# Side-chain changes in a minibinder against arsenate reductase

The target is arsenate reductase.

Target sequence: MEIWLNPACSKCRSAVDLLNEAGAEYTVRRYLEQPPTAAELREVLSRLGLEPWDITRTQEPEAAELGIGGWERTDATRERWIEALAERPRLIQRPIITADDGTALVGRSEEAVREAVARSGRDDR

Starting binder sequence: SRREELEEMLEEVQDMASYYYDEYFGEGESFNAPEEQLTPEQRRARRMWQFLFRIWFMIKRLLAAL

Predicted structure:
Amino acid sequence: MEIWLNPACSKCRSAVDLLNEAGAEYTVRRYLEQPPTAAELREVLSRLGLEPWDITRTQEPEAAELGIGGWERTDATRERWIEALAERPRLIQRPIITADDGTALVGRSEEAVREAVARSGRDDR
Amino acid sequence: SRREELEEMLEEVQDMASYYYDEYFGEGESFNAPEEQLTPEQRRARRMWQFLFRIWFMIKRLLAAL
Repeated sequence: MEIWLNPACSKCRSAVDLLNEAGAEYTVRRYLEQPPTAAELREVLSRLGLEPWDITRTQEPEAAELGIGGWERTDATRERWIEALAERPRLIQRPIITADDGTALVGRSEEAVREAVARSGRDDR
Repeated sequence: SRREELEEMLEEVQDMASYYYDEYFGEGESFNAPEEQLTPEQRRARRMWQFLFRIWFMIKRLLAAL
């Protein structure tokens, strides 16, 4: 199990608290210090079953500066969104948890974090 | 250095702006809604976010001047 997090984010701290309480084994990626590549973003979006605009924080100052919230959300624009996230990792929604079964979730609710644990064999029933 | 100090300030301001958004508006909430549709707490948080955005922009311009 891997978690992409920003330690300054309260949702990330809550997710880590739940993982620790569950006794989960996980690795941490501080994605603001080790930004994901476009290839890594394509992979994680596939595991999430989401589009890049579904994981874009459109209210970040950098998003407002770029105007990305107003970009078209189509097959033709998908790569432009992915490149924006790779170049500006603060735009990426967090935390993202990749479970051991290869699925990923946005861990911003207790339900999502518990699902990631279940998919990692801790509560897989 | 002056660049490092400005970069640290920029990170702090970005984290604060993110805090006010995450805590009061959540995902896909009414951040852009008319004020009458917001709670008093949301109105204050949006104003704080707008203030932080102006500070963010100022720091970005200072960094660009280095």

All structures, and all gains or losses in binding, are computed predictions and not measurements.

## The first helix beside target Arg90

The first variant is p.Gln14Ala, and predicted binding is improved. Like the glutamine before it, Ala14 in the binder's first helix rests against target Arg90. Binder Asp15 gains a hydrogen bond to target Asn6, while binder Glu27 stops packing against target Arg108. A small, helix-favoring residue may let this helix sit more comfortably. The variant becomes the working design.

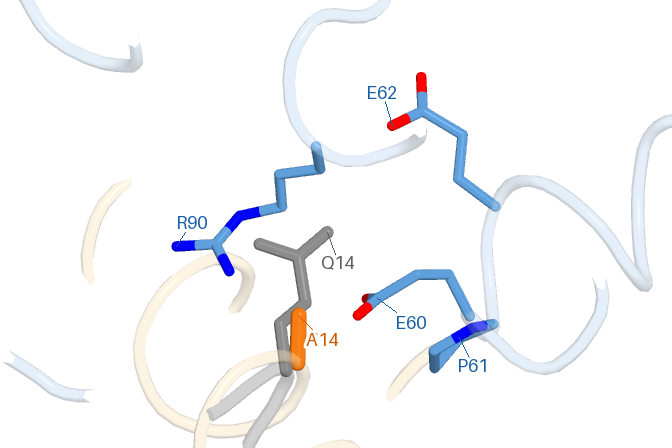
The p.Gln14Ala change near target Glu60, Pro61, Glu62 and Arg90, with the old side chain gray, the new one orange and target residues blue. Throughout, dashed lines are the polar contacts of just the one model drawn; the discussion ignores those that don't recur across predictions.

With p.Asp15Glu at the next position, predicted binding is essentially unchanged. The longer acid keeps the hydrogen bond to target Asn6, the packing against Ala8 and the salt bridge with Arg90, and also reaches Arg94. That extra salt bridge brings no evident benefit, and the working design keeps Asp15.

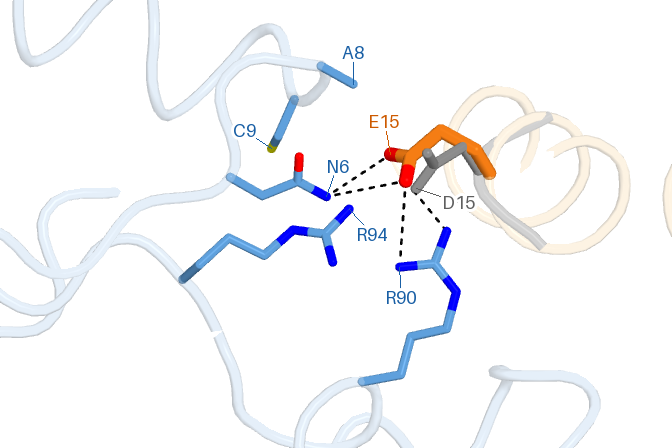
The p.Asp15Glu change with target Asn6, Ala8, Cys9, Arg90 and Arg94.

## Contacts along both helices and the connecting loop

Predicted affinity decreases sharply with p.Glu23Asn/p.Trp56Leu. In the working design, Glu23 in the first helix hydrogen-bonds to target Ser10, and Trp56 in the second covers target Pro61, Glu62 and Glu65. The variant cannot be placed reliably on the target and is dropped. Losing the acid or the broad ring could be responsible, but their effects cannot be separated.

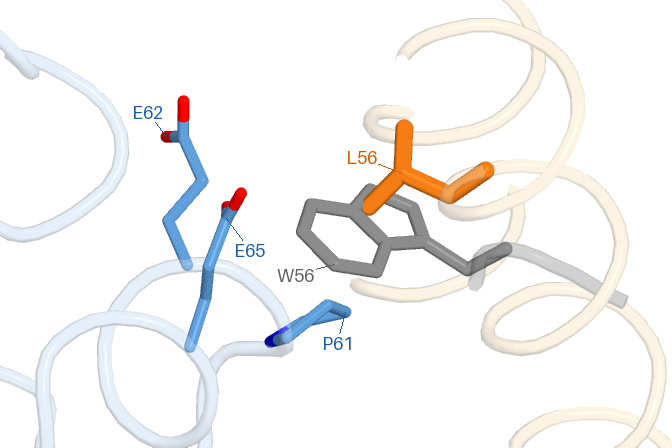
The p.Trp56Leu change with target Pro61, Glu62 and Glu65.

The single change p.Trp56Tyr is predicted to be tolerated. Tyrosine still lies against target Pro61 and hydrogen-bonds to Glu65, but no longer covers Glu62. Binder Phe57 gains packing on target Pro61 and Glu65, whereas binder Ala17 leaves Pro61, Phe31 leaves Gln59, and Trp49 loses its bond to the Gln59 backbone. These shifts appear to balance, and Trp56 stays.

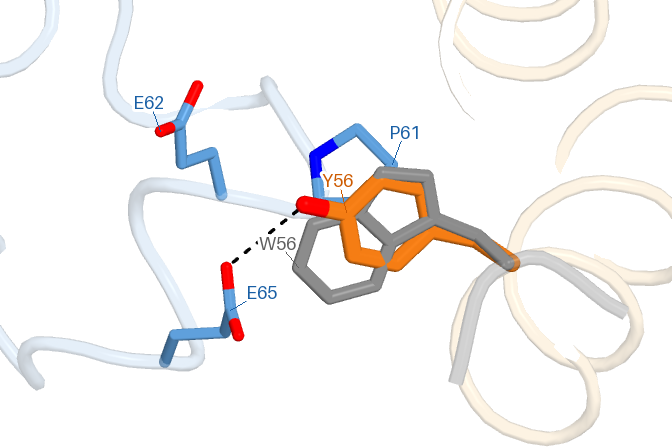
The p.Trp56Tyr change with target Pro61, Glu62 and Glu65.

In the first helix, p.Tyr21Phe leaves predicted binding unchanged. Either ring packs against target Gln59, which suggests that the hydroxyl contributes little here. The working design retains tyrosine.

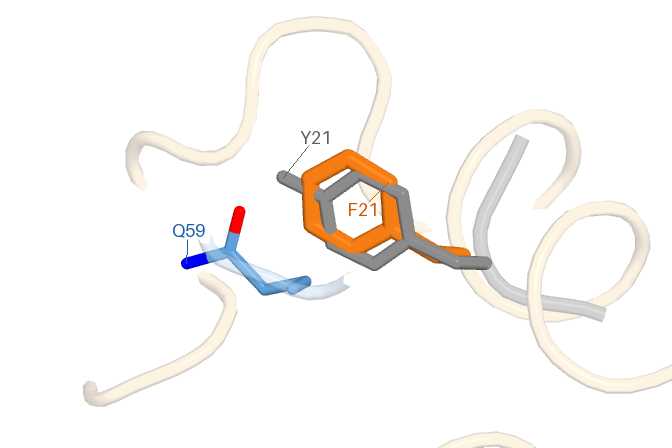
The p.Tyr21Phe change with target Gln59.

For p.Glu36Ala, predicted affinity stays about the same. This position lies in the binder's connecting loop, and neither side chain makes a lasting contact with the target, which probably explains the indifference. The change is not carried forward.

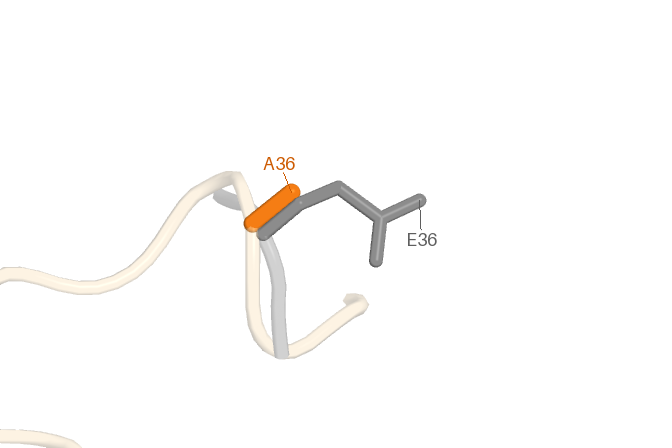
The p.Glu36Ala change, with no target residue near enough to be drawn.

## The first helix against target Arg57, Arg90 and Arg108

The change p.Asp22Glu is predicted to be severely damaging. Binder Asp22 forms salt bridges with target Arg57 and Arg108; glutamate keeps Arg57 but exchanges Arg108 for Arg94. The hydrogen bonds from binder Asp15 to target Asn6 and from binder Glu23 to target Ser10 also disappear. Since the charge is the same, the likely fault is the extra methylene, which may displace the helix as the acid settles among the arginines. Asp22 is retained.

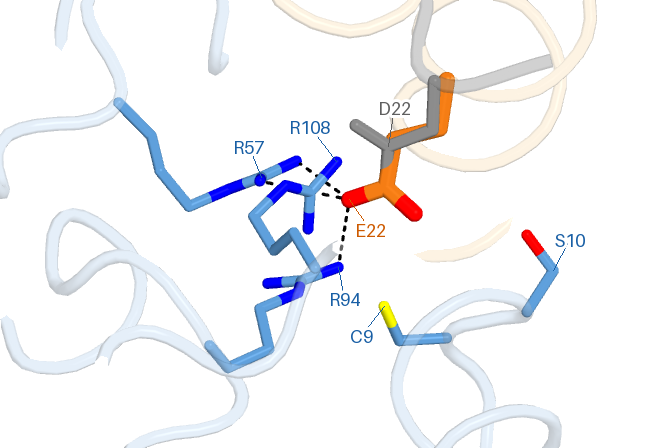
The p.Asp22Glu change with target Cys9, Ser10, Arg57, Arg94 and Arg108.

With p.Ala14Val, predicted binding is greatly reduced. Valine still touches target Arg90, but binder Asp15 loses the hydrogen bond to target Asn6 that appeared with alanine. Valine is bulkier, branches close to the backbone and is less suited to a helix. As alanine also outperforms glutamine, this position probably rewards a close approach. The working design keeps Ala14.

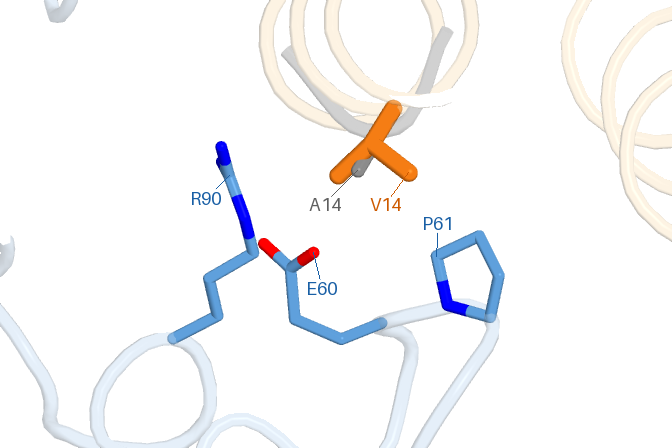
The p.Ala14Val change with target Glu60, Pro61 and Arg90.

## The target surface from Gln59 to Glu65, and nearby Arg90

Predicted affinity increases with p.Trp49His in the second helix. Tryptophan packs against target Gln59 and Ala64 and hydrogen-bonds to the Gln59 backbone, whereas histidine only grazes Gln59. Elsewhere, binder Phe53 gains packing on target Glu60, Phe57 on Pro61 and Glu27 on Arg108, while binder Ala17 and Phe31 lose their contacts with Pro61 and Gln59, respectively. The histidine's own contacts do not explain the gain; perhaps the smaller ring lets its neighbors settle. This variant becomes the working design.

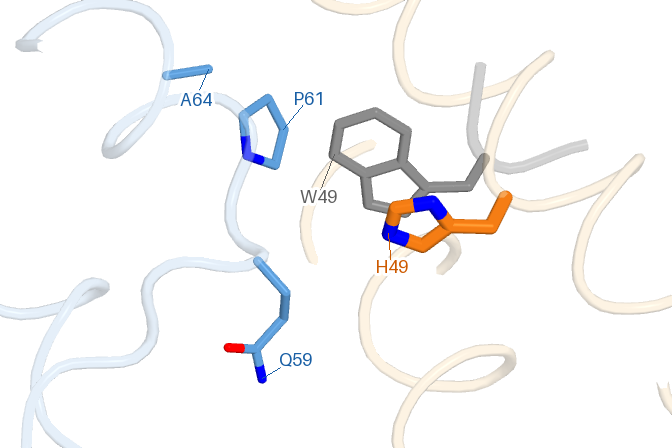
The p.Trp49His change with target Gln59, Pro61 and Ala64.

For p.Glu11Leu/p.Lys60Met, predicted binding is reduced. Glu11 in the first helix forms a salt bridge with target Arg90, and Lys60 in the second forms one with target Glu65. Their uncharged replacements hardly reach these partners. Binder Ala14 also leaves target Arg90, and Asp15 leaves Asn6 and Ala8, although binder Asp22 gains contact with target Cys9 and His49 bonds to the Gln59 backbone. Lost charge pairing is a plausible cause, though neither change can be singled out. Both are discarded.

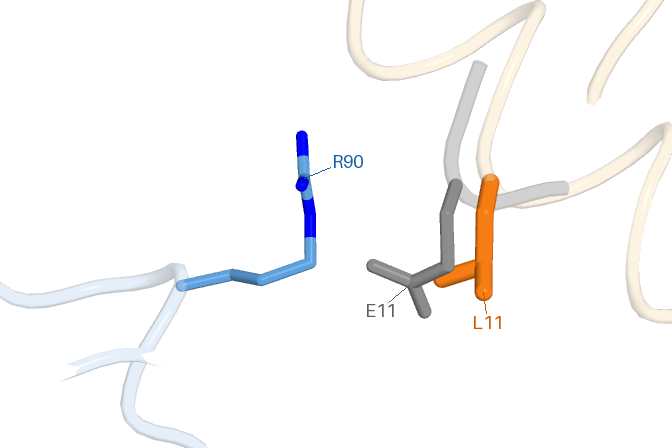
The p.Glu11Leu change with target Arg90.

The pair p.Tyr21Leu/p.Phe57Tyr is predicted to be damaging. Leu21 still packs against target Gln59. In the second helix, however, Phe57 covers target Pro61, Ala64 and Glu65, while tyrosine merely brushes Glu65. Binder Phe53 loses target Glu60 and Asp15 loses Asn6 and Ala8, against gains for binder Ala17 at Pro61 and for Phe31 and His49 at Gln59. A hydroxyl may fit poorly over the nonpolar proline and alanine, but the ring lost at binder position 21 could also matter. The working design stands.

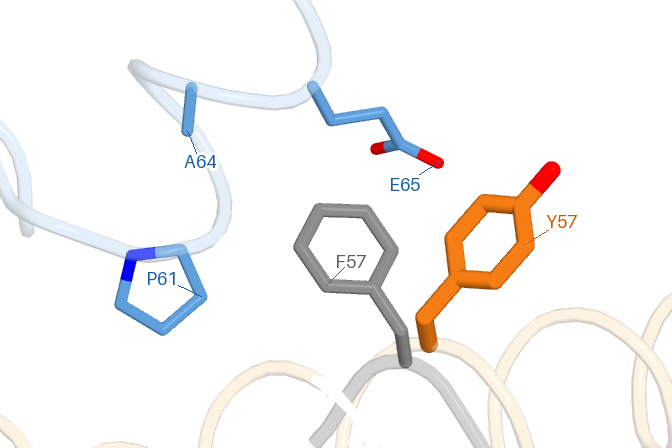
The p.Phe57Tyr change with target Pro61, Ala64 and Glu65.

With p.Glu11Met/p.Phe53Leu, predicted binding is broadly unchanged. Met11 gives up the salt bridge with target Arg90, and Leu53 keeps target Pro61 but not Glu60 or Ala64. Binder Ala14 gains packing on Pro61 and His49 engages Gln59 more fully, while binder Asp15 loses Asn6 and Ala8 and Phe57 loses Pro61. Thus neither the acid at 11 nor the ring at 53 seems indispensable. This points tentatively to Lys60 as the costlier loss in p.Glu11Leu/p.Lys60Met. The variant is not adopted.

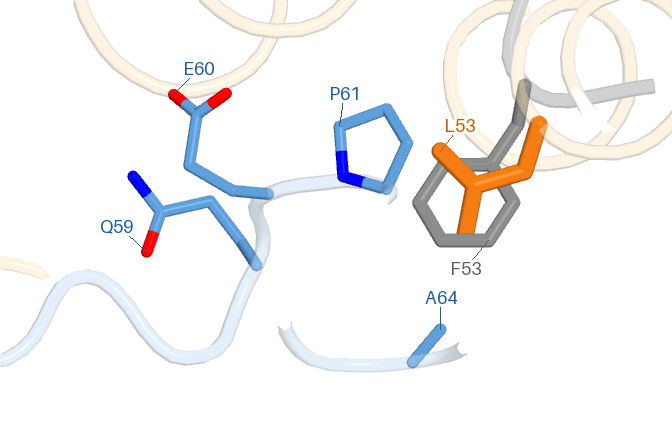
The p.Phe53Leu change with target Gln59, Glu60, Pro61 and Ala64.

## The first helix and loop beside target Ser10, Gln59 and Arg108

The combination p.Asp15Glu/p.Phe25Glu is predicted to be advantageous. Glu15 now only skims target Arg90, giving up the aspartate's salt bridge and its contacts with Asn6 and Ala8. In the binder's loop, Phe25 has no lasting target contact, but Glu25 makes backbone hydrogen bonds with target Lys11 and Arg108. Binder Asp22 gains packing on target Cys9 and a backbone hydrogen bond with Lys11, and Tyr21 reaches target Arg57, although binder Glu27 releases Arg108.

An acidic loop plausibly suits this basic region. Since p.Asp15Glu alone makes little difference, Glu25 is the likelier source of the gain, but that comparison predates His49 and Glu25 is not tested alone. Both changes enter the working design.

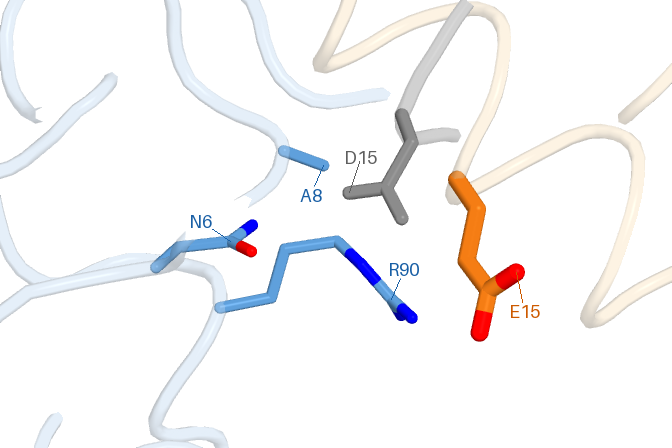
The p.Asp15Glu change with target Asn6, Ala8 and Arg90.

Predicted affinity decreases steeply with p.Ser18Gln/p.Tyr21Glu. In the working design, Ser18 hydrogen-bonds to target Glu60, and Tyr21 lies against target Arg57 and Gln59. The variant yields no trustworthy bound arrangement. Glutamine may be too long for the serine's place, or glutamate may be a poor substitute for the ring's packing surface. Neither change is kept.

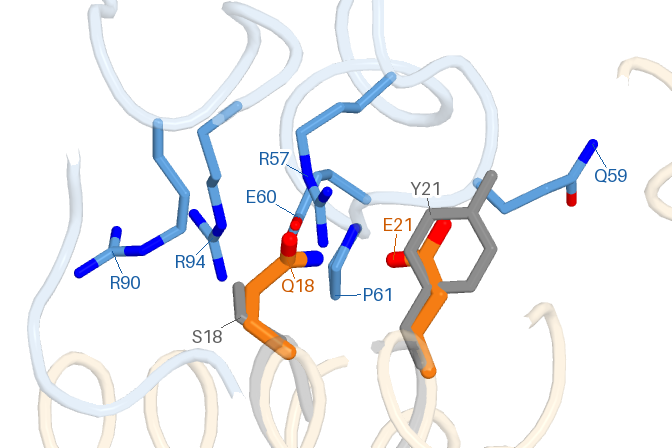
The p.Ser18Gln/p.Tyr21Glu variant, laid onto the working design's pose, with target Arg57, Gln59, Glu60, Pro61, Arg90 and Arg94.

For p.Glu23Tyr/p.His49Phe, predicted binding is strongly reduced. Tyr23 loses the hydrogen bond to target Ser10. Phe49 packs against target Gln59 but cannot make the hydrogen bond to its backbone that His49 forms in the current working design. Binder Glu15 gains contacts with target Asn6, Ala8 and Arg90, while binder Tyr21 loses Arg57, and the backbone bonds of Asp22 with Lys11 and Glu25 with Arg108 disappear. Either lost polar side chain could be responsible, and the variant is set aside.

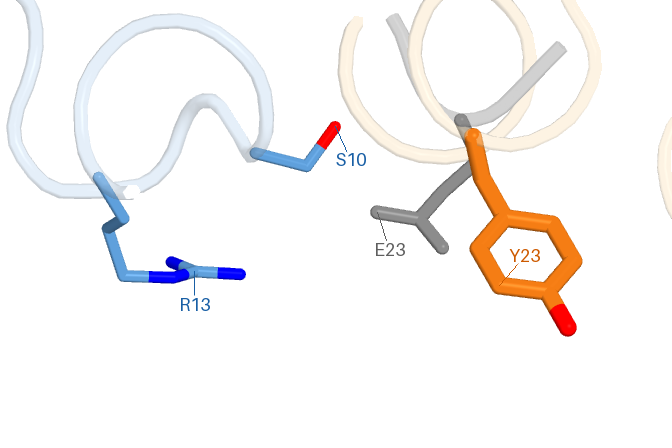
The p.Glu23Tyr change with target Ser10 and Arg13.

The change p.Asp22Asn is predicted to be highly damaging. Asp22 now forms salt bridges with target Arg57, Arg94 and Arg108, besides contacting Cys9 and Lys11. Asparagine is similar in size but neutral, and offers only hydrogen bonds to target Ser10 and Arg108. Binder Glu25 turns toward target Arg57 and Gln93, and Tyr21 gains packing on Glu60, but binder Glu25 and Gly26 lose their backbone bonds with Arg108. Together with p.Asp22Glu, this suggests that the site needs both a negative charge and a short side chain. Asp22 remains.

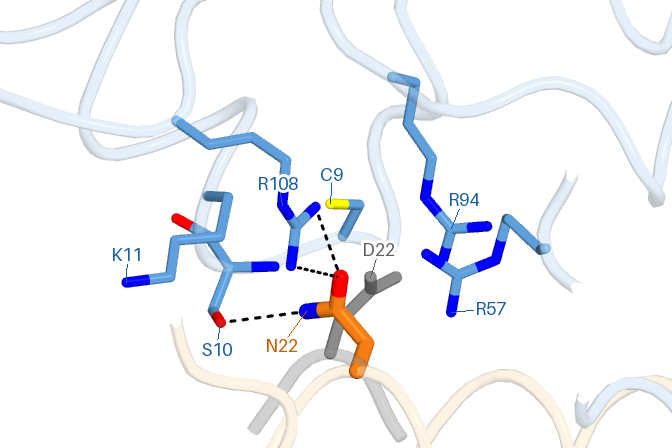
The p.Asp22Asn change with target Cys9, Ser10, Lys11, Arg57, Arg94 and Arg108.

## The interface as a whole

The best design carries p.Gln14Ala/p.Asp15Glu/p.Phe25Glu/p.Trp49His. Its predicted binding is greatly improved over the starting binder, and its interface is modelled with confidence.

Final binder sequence: SRREELEEMLEEVAEMASYYYDEYEGEGESFNAPEEQLTPEQRRARRMHQFLFRIWFMIKRLLAAL

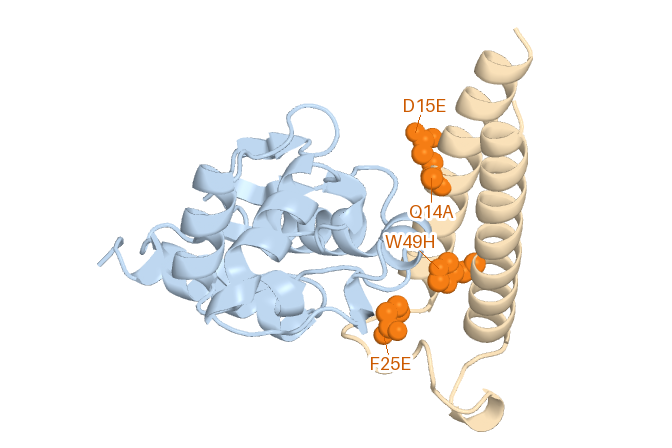
The final complex, with the target pale blue, the binder pale orange and the side chains that differ from the start as orange spheres.

The predictions favor, above all, aspartate at binder position 22, among target Arg57, Arg94 and Arg108, and alanine at binder position 14, against target Arg90. Around these, they favor a binder with Ser18 bonded to target Glu60, Glu23 bonded to target Ser10, and Glu25 in a loop that meets target Lys11 and Arg108, although the evidence for these comes from paired changes.

Beside target Gln59, binder position 21 accepts tyrosine or phenylalanine, and position 49 does better with histidine than with tryptophan. The target surface from Pro61 to Glu65 appears to suit hydrophobic packing from the second helix: phenylalanine or perhaps leucine at 53, tryptophan or tyrosine at 56, and phenylalanine at 57, with Lys60 pairing with target Glu65. Binder positions 11, 15 and 36 look more permissive.

The predictions argue most clearly against lengthening or neutralizing Asp22 and against a bulkier, branched residue at 14. With less certainty, they discourage replacing Ser18, Glu23 or Lys60, or giving up the rings at 21 and 56.